# Fitting a minibinder to an RlpA-like barrel domain

The surface this binder covers combines a stretch of β-strands, bearing glycine, histidine, glutamine and phenylalanine, with neighboring loops that offer cysteines and both positive and negative charges. It belongs to an RlpA-like protein double-psi beta-barrel domain-containing protein from Kibdelosporangium. The 71-residue minibinder meets it mainly with its second and third helices.

Target sequence: MAPATSEASWFCCGPAFGPCSSAGGGACGNCKSASLHCAWPNTSDACYDITRPDKCGDDLLRRTCGHQFFVKHLCGTTEIAVTVRDCGPQTDLWCGEKRCCSGKCATNRLIDFTPAAFTRLGSLSAGIIPVTIRS

Starting binder: SEFERRFDEILEEFLKSPPAENPEKAKFELFMKIADLIEEYNPDGLIDVEYAKELDEEAEKAFEEWKRKNQ

All structures and outcomes here come from computed predictions, and none from measurement. Each candidate is made from, and compared with, the best design so far. Replaced residues belong to the binder, and the partners they touch belong to the target.

## Glutamine in place of Asp56

Q: Asp56, on the third helix, hydrogen-bonds to the target's His67. What does glutamine do here?

A: It is predicted to stabilize the complex greatly, and is carried forward. Gln56 lies against His67 and Gln68 and hydrogen-bonds to the Gln68 backbone, while binder Ala52 gains contact with Phe70. The longer amide probably reaches a strand backbone that aspartate cannot engage.

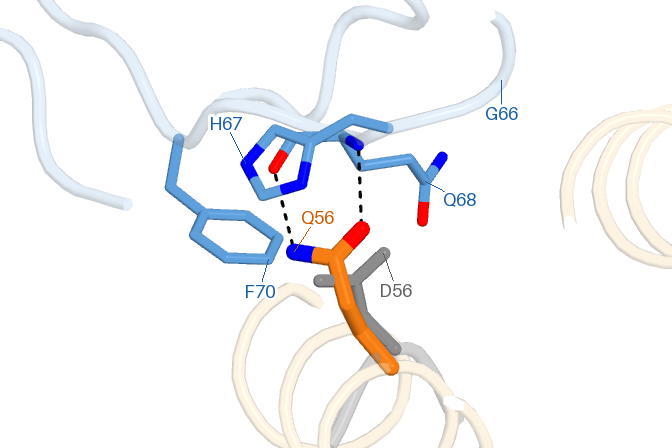
Glutamine (orange) in place of Asp56 (gray), with target His67, Gln68 and Phe70 (blue). Throughout, dashed lines are the polar contacts of just the one model drawn; the text goes by what most predictions agree on, which may be fewer bonds.

## Histidine in place of Glu39

Q: Glu39, on the second helix, hydrogen-bonds to Ser35 and His37 and forms a salt bridge with Arg85. How does histidine fare?

A: The modelled interaction gets much weaker, and no reliable binding arrangement emerges. Histidine lacks the negative charge that probably anchors this polar cluster.

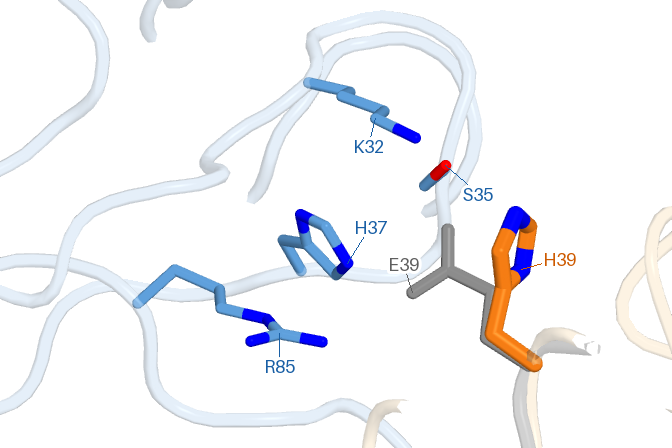
Histidine in place of Glu39, overlaid on the earlier pose, with target Ser35, His37 and Arg85.

## Aspartate in place of Met32

Q: Met32, on the second helix, rests against Cys28, Cys65 and Arg85. What happens with aspartate?

A: This candidate is predicted to bind far worse. Asp32 hydrogen-bonds to Asn30 and pairs with Arg85, but the cysteine contacts vanish, and binder Glu39 loses His37 and Arg85. The new polar bonds, and contacts gained elsewhere with Gln68 and Ala81, apparently cannot make up for these losses.

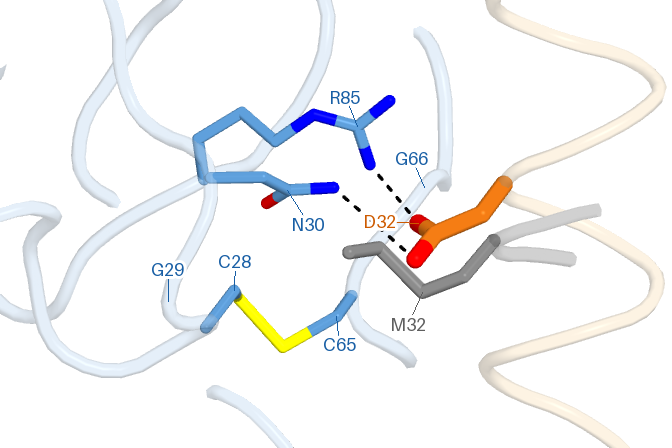
Aspartate in place of Met32, with target Cys28, Asn30, Cys65 and Arg85.

## Phenylalanine in place of Met32

Q: What if phenylalanine takes over methionine's place against the two cysteines and Arg85?

A: It is expected to reduce affinity sharply, and the binder's placement becomes uncertain. Taken with the aspartate result, this suggests that the site needs a side chain both nonpolar and flexible.

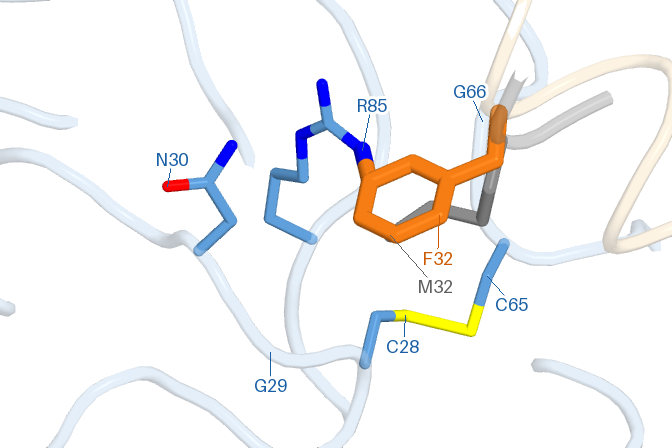
Phenylalanine in place of Met32, with target Cys28, Cys65 and Arg85.

## Glycine in place of Ala35

Q: Ala35, on the second helix, sits against the target's Gly66. What follows from removing its methyl group?

A: The replacement is predicted to be very damaging, leaving no dependable model of the complex. Glycine may both open a gap at a close contact and loosen the helix.

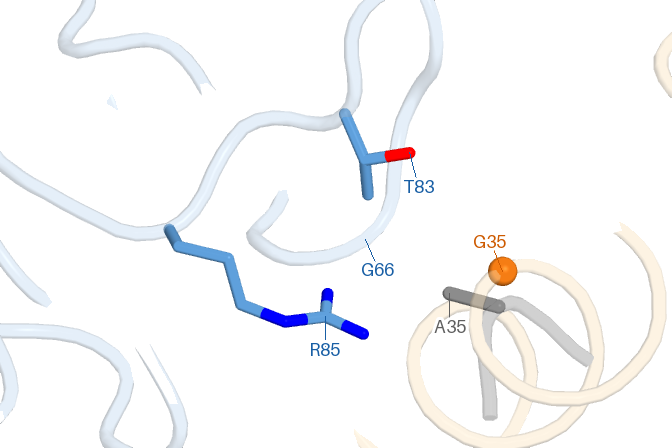
Glycine in place of Ala35, with target Gly66, Thr83 and Arg85.

## Valine in place of Ala52

Q: Ala52, on the third helix, touches Phe70. How does valine compare?

A: Valine is expected to enhance affinity, and this becomes the best design so far. Val52 reaches Gln68 and Ala81 as well as Phe70, probably filling spare room over the strands. The gain comes even though binder Leu46 leaves Arg120 and binder Glu50 nears the like-charged Glu79.

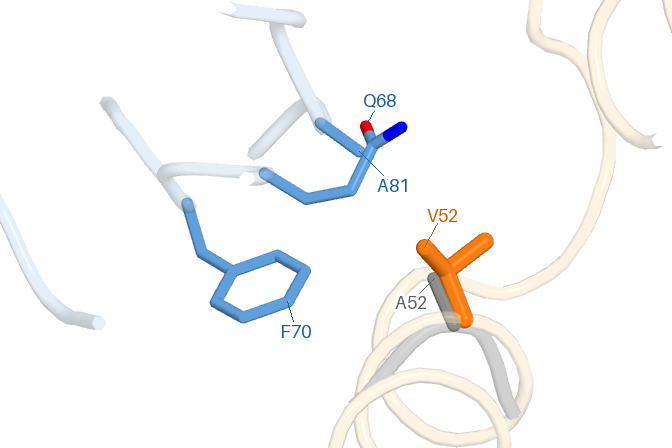
Valine in place of Ala52, with target Gln68, Phe70 and Ala81.

## Tyrosine in place of Gln56

Q: Gln56 lies along His67 and Gln68 and bonds to the latter's backbone. What is the effect of tyrosine?

A: It is predicted to destabilize the complex severely, and no trustworthy pose is found. The bulky ring probably cannot reproduce the amide's fit to the backbone.

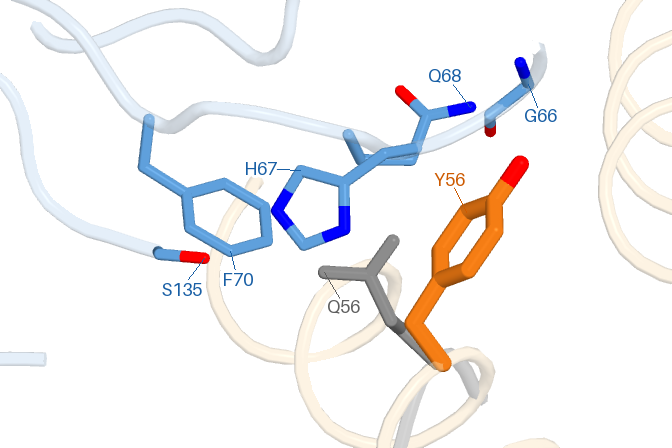
Tyrosine in place of Gln56, overlaid on the earlier pose, with target His67, Gln68 and Phe70.

## Methionine in place of Glu24

Q: Glu24, early in the second helix, pairs with Arg62 but lies near the negative Asp45. What does methionine change?

A: It is predicted to be tolerated, with no clear gain, so glutamate stays. Met24 only brushes Ser44, Asp45 and Thr64, and binder Lys25 loses a backbone hydrogen bond to Asp45. Lost attraction and relieved repulsion may roughly cancel.

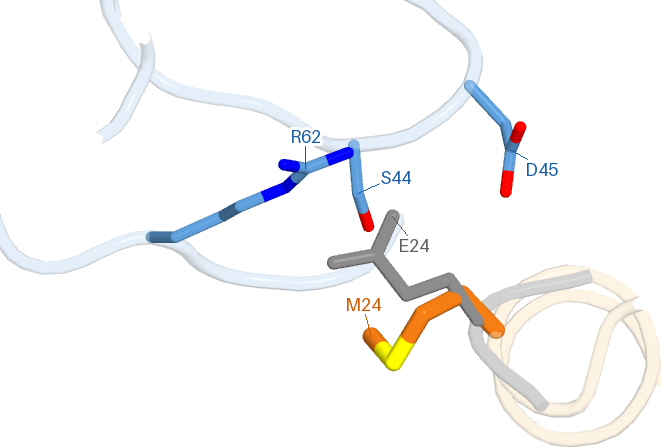
Methionine in place of Glu24, with target Ser44, Asp45 and Arg62.

## Glutamine in place of Asp36

Q: Asp36, on the second helix, forms a salt bridge with Arg85. How does a neutral amide perform?

A: The candidate is predicted to bind much worse. Gln36 hardly meets Arg85, which suggests that polarity alone cannot stand in for the charge pair.

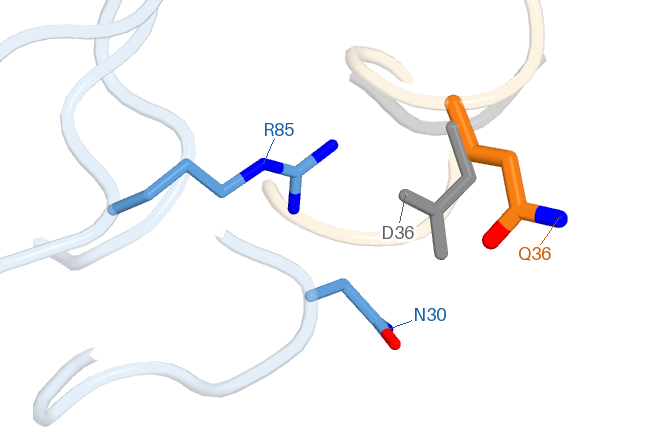
Glutamine in place of Asp36, with target Asn30 and Arg85.

## Threonine in place of Lys27

Q: Lys27, on the second helix, leans on Thr64. What comes of a shorter, branched side chain?

A: The modelled interaction gets weaker. Thr27 still touches Thr64, but binder Phe28 loses contact with Cys28. Threonine suits helices poorly and may shift this turn.

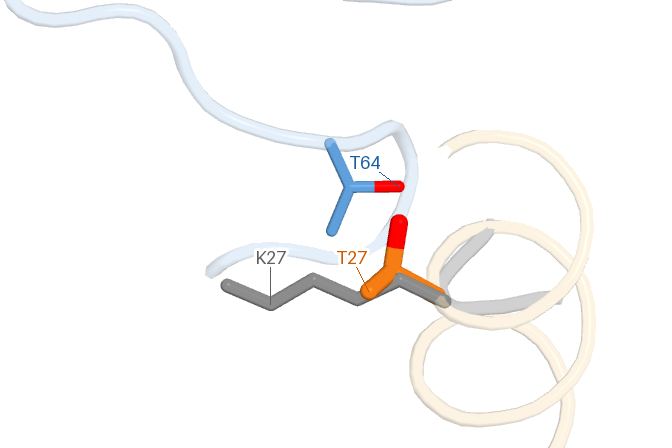
Threonine in place of Lys27, with target Thr64.

## Asparagine in place of Phe31

Q: Phe31, on the second helix, covers Thr64 and Gly66. What is the result with asparagine?

A: It is expected to reduce affinity greatly, and the binder has no well-defined placement. A small polar group probably cannot replace a broad ring lying over the flat surface that glycine leaves.

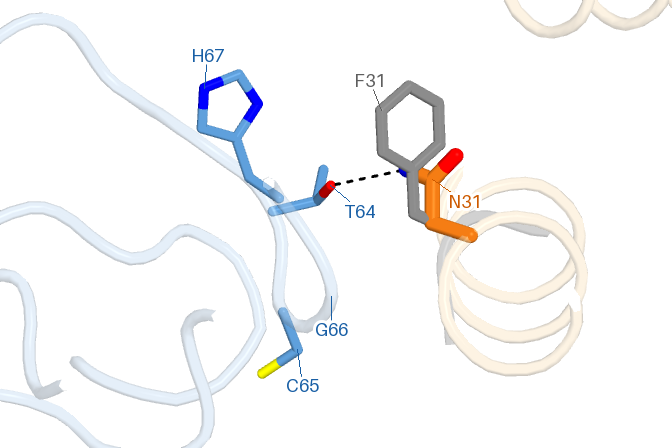
Asparagine in place of Phe31, with target Thr64, Cys65, Gly66 and His67.

## Lysine in place of Phe28

Q: Phe28, on the second helix, contacts Cys28, Asp45 and Cys65, with a backbone hydrogen bond to Thr64. What does lysine do?

A: It is predicted to be advantageous, and is kept. Lys28 gives up Cys28 but retains the other contacts, adding a salt bridge to Asp45 and a hydrogen bond to that residue's backbone. Binder Lys25 loses its backbone bond to Asp45, and binder Glu24 no longer sits close to that charge. Lysine probably suits this spot because its hydrocarbon stem can lie on Cys65 while its tip meets the acid.

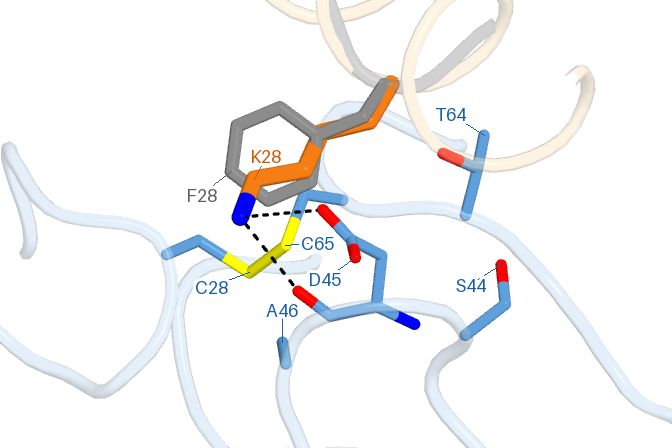
Lysine in place of Phe28, with target Cys28, Asp45, Thr64 and Cys65.

## Histidine in place of Gln56

Q: How does histidine fare where Gln56 contacts His67 and Gln68 and bonds to the strand backbone?

A: It is predicted to destabilize the complex markedly. His56 touches both residues but lacks the backbone hydrogen bond. Contacts also shift elsewhere: the binder gains some with Gln68, Ala81 and Thr83, while its Glu24 loses Ser44 and Arg62 and its Lys28 loses the bond to the Asp45 backbone. Only glutamine is seen bonding to the Gln68 backbone from position 56, which may explain its predicted advantage.

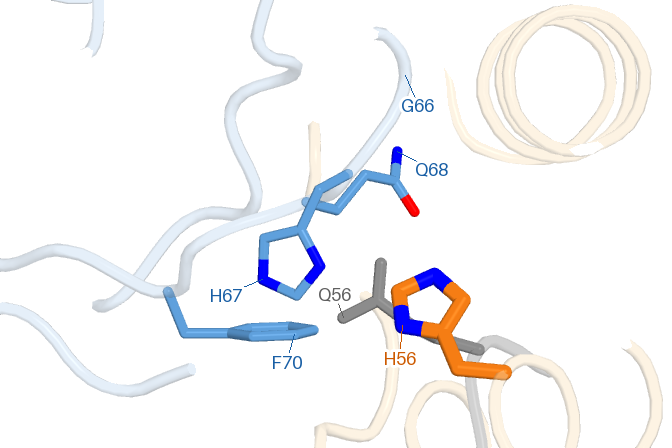
Histidine in place of Gln56, with target His67, Gln68 and Phe70.

## Tyrosine in place of Glu39

Q: Glu39 links Ser35, His37 and Arg85. What happens with tyrosine, which can also form hydrogen bonds?

A: The replacement is predicted to be highly damaging, with no convincing docked arrangement. Like histidine, tyrosine brings a ring and no negative charge, so this cluster seems to need a carboxylate.

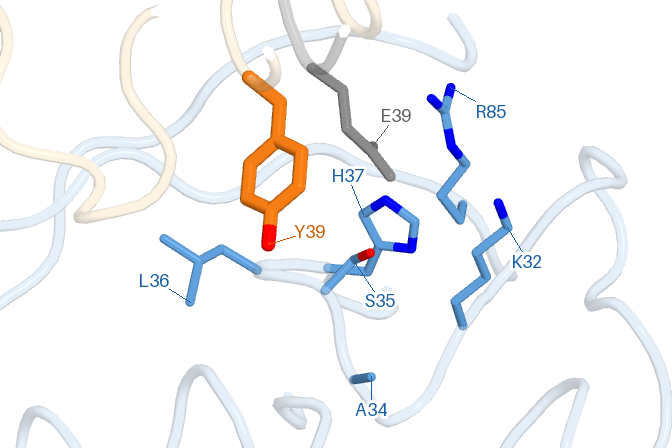
Tyrosine in place of Glu39, with target Lys32, Ser35, His37 and Arg85.

## Leucine in place of Ile38

Q: Ile38, on the second helix, just grazes Gln68. What does its isomer leucine offer?

A: The modelled interaction stays about the same, and isoleucine remains. Leu38 sits more fully against Gln68, but that contact apparently adds little.

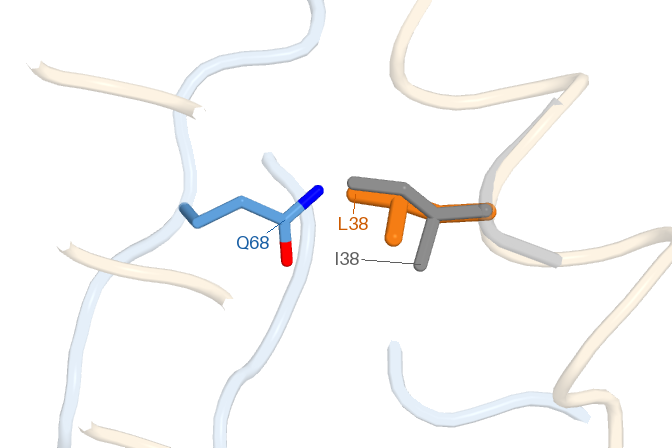
Leucine in place of Ile38, with target Gln68.

## Phenylalanine in place of Asp36

Q: Asp36 now hydrogen-bonds to Asn30 as well as pairing with Arg85. How does phenylalanine compare?

A: This candidate is predicted to bind worse. Phe36 rests on Asn30 but makes neither polar bond. As with glutamine, the missing charge is the likely cost, perhaps partly offset here by the ring's contact.

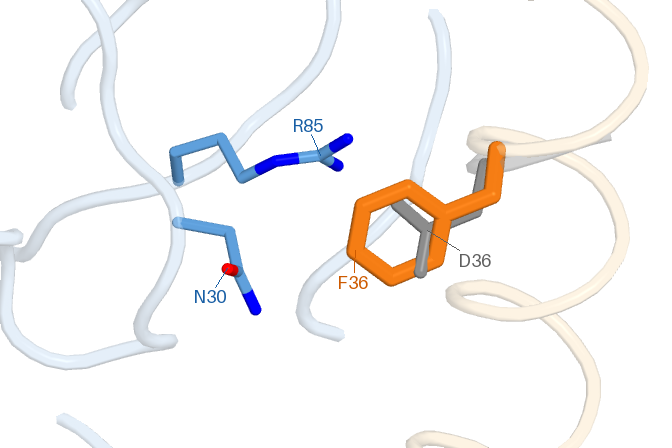
Phenylalanine in place of Asp36, with target Asn30 and Arg85.

## Tyrosine in place of Asn22

Q: Asn22, in the loop before the second helix, lightly touches Asp45. What is the effect of tyrosine?

A: It is expected to leave affinity essentially unchanged, and is not adopted. Tyr22 makes no lasting contact with the target, so this position seems peripheral.

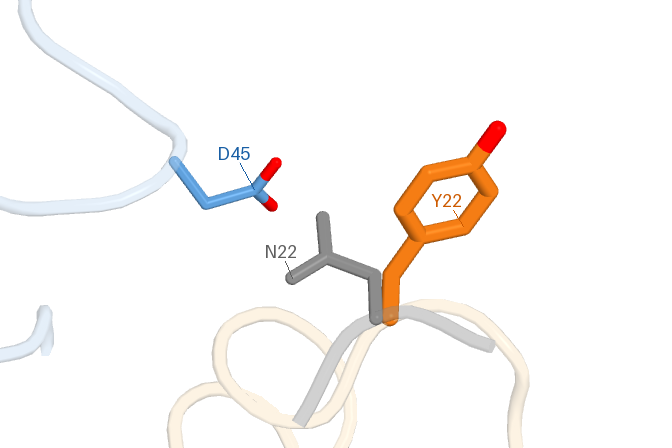
Tyrosine in place of Asn22, with target Asp45.

## Asparagine in place of Glu50

Q: Glu50, on the third helix, pairs with Arg134 but lies near the negative Glu79. What follows from asparagine?

A: The replacement is predicted to be neutral, so Glu50 stays. Asn50 scarcely reaches Arg134. As at binder position 24, removing an attraction together with a repulsion may leave little net change.

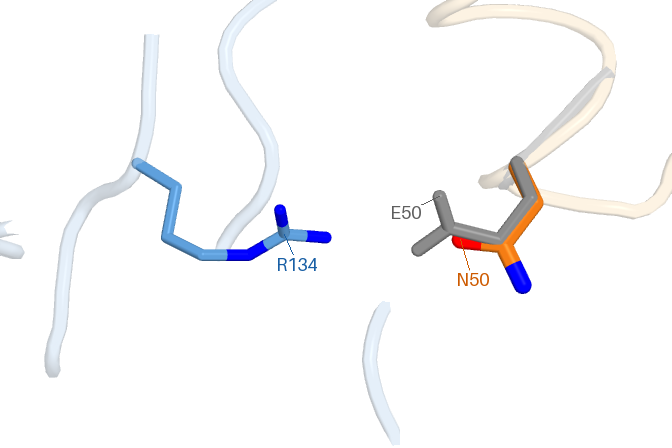
Asparagine in place of Glu50, with target Arg134.

## Glutamate in place of Lys27

Q: Lys27 rests on Thr64. What does reversing its charge do?

A: The candidate is predicted to bind about as well, and lysine is retained. Glu27 keeps the Thr64 contact. Alongside the threonine result, this suggests that a long, helix-friendly side chain matters more than the sign of its charge.

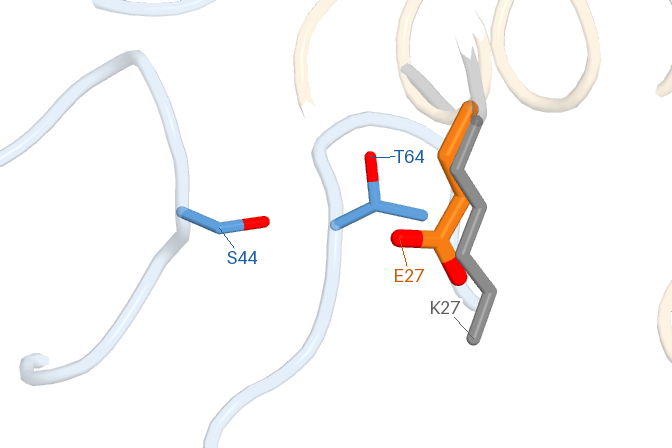
Glutamate in place of Lys27, with target Ser44 and Thr64.

## The final design

The best design overall carries glutamine in place of Asp56, valine in place of Ala52 and lysine in place of Phe28. It is predicted to bind far better than the starting design, and its interface is modelled with confidence.

Final binder: SEFERRFDEILEEFLKSPPAENPEKAKKELFMKIADLIEEYNPDGLIDVEYVKELQEEAEKAFEEWKRKNQ

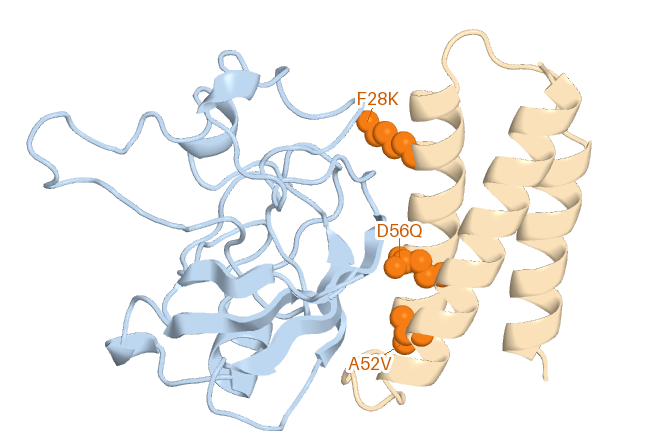
The whole final complex, with the target pale blue, the binder pale orange and the side chains that differ from the start as orange spheres.

## What this target wants from a binder

On the binder's second helix, the predictions favor a close nonpolar fit: the ring of Phe31 and the methyl of Ala35 over the target's Gly66, and flexible Met32 against its Cys28 and Cys65. Around these they favor complementary charges, with binder Asp36 and Glu39 facing Arg85 and binder Lys28 facing Asp45.

On the third helix, they favor valine at position 52 against the target's Phe70, and glutamine at 56 bonding to the backbone of its Gln68. Binder positions 22, 24, 38 and 50 appear more forgiving, though each is tested with only one replacement, and 27 accepts a long side chain of either charge.

The predictions argue against rings at binder positions 32, 39 and 56, loss of the negative charge at 36 or 39, aspartate at 32, asparagine at 31, glycine at 35 and threonine at 27. A new salt bridge appears to help when the surrounding fit largely survives, as with Lys28, but not when it displaces the existing contacts, as with Asp32.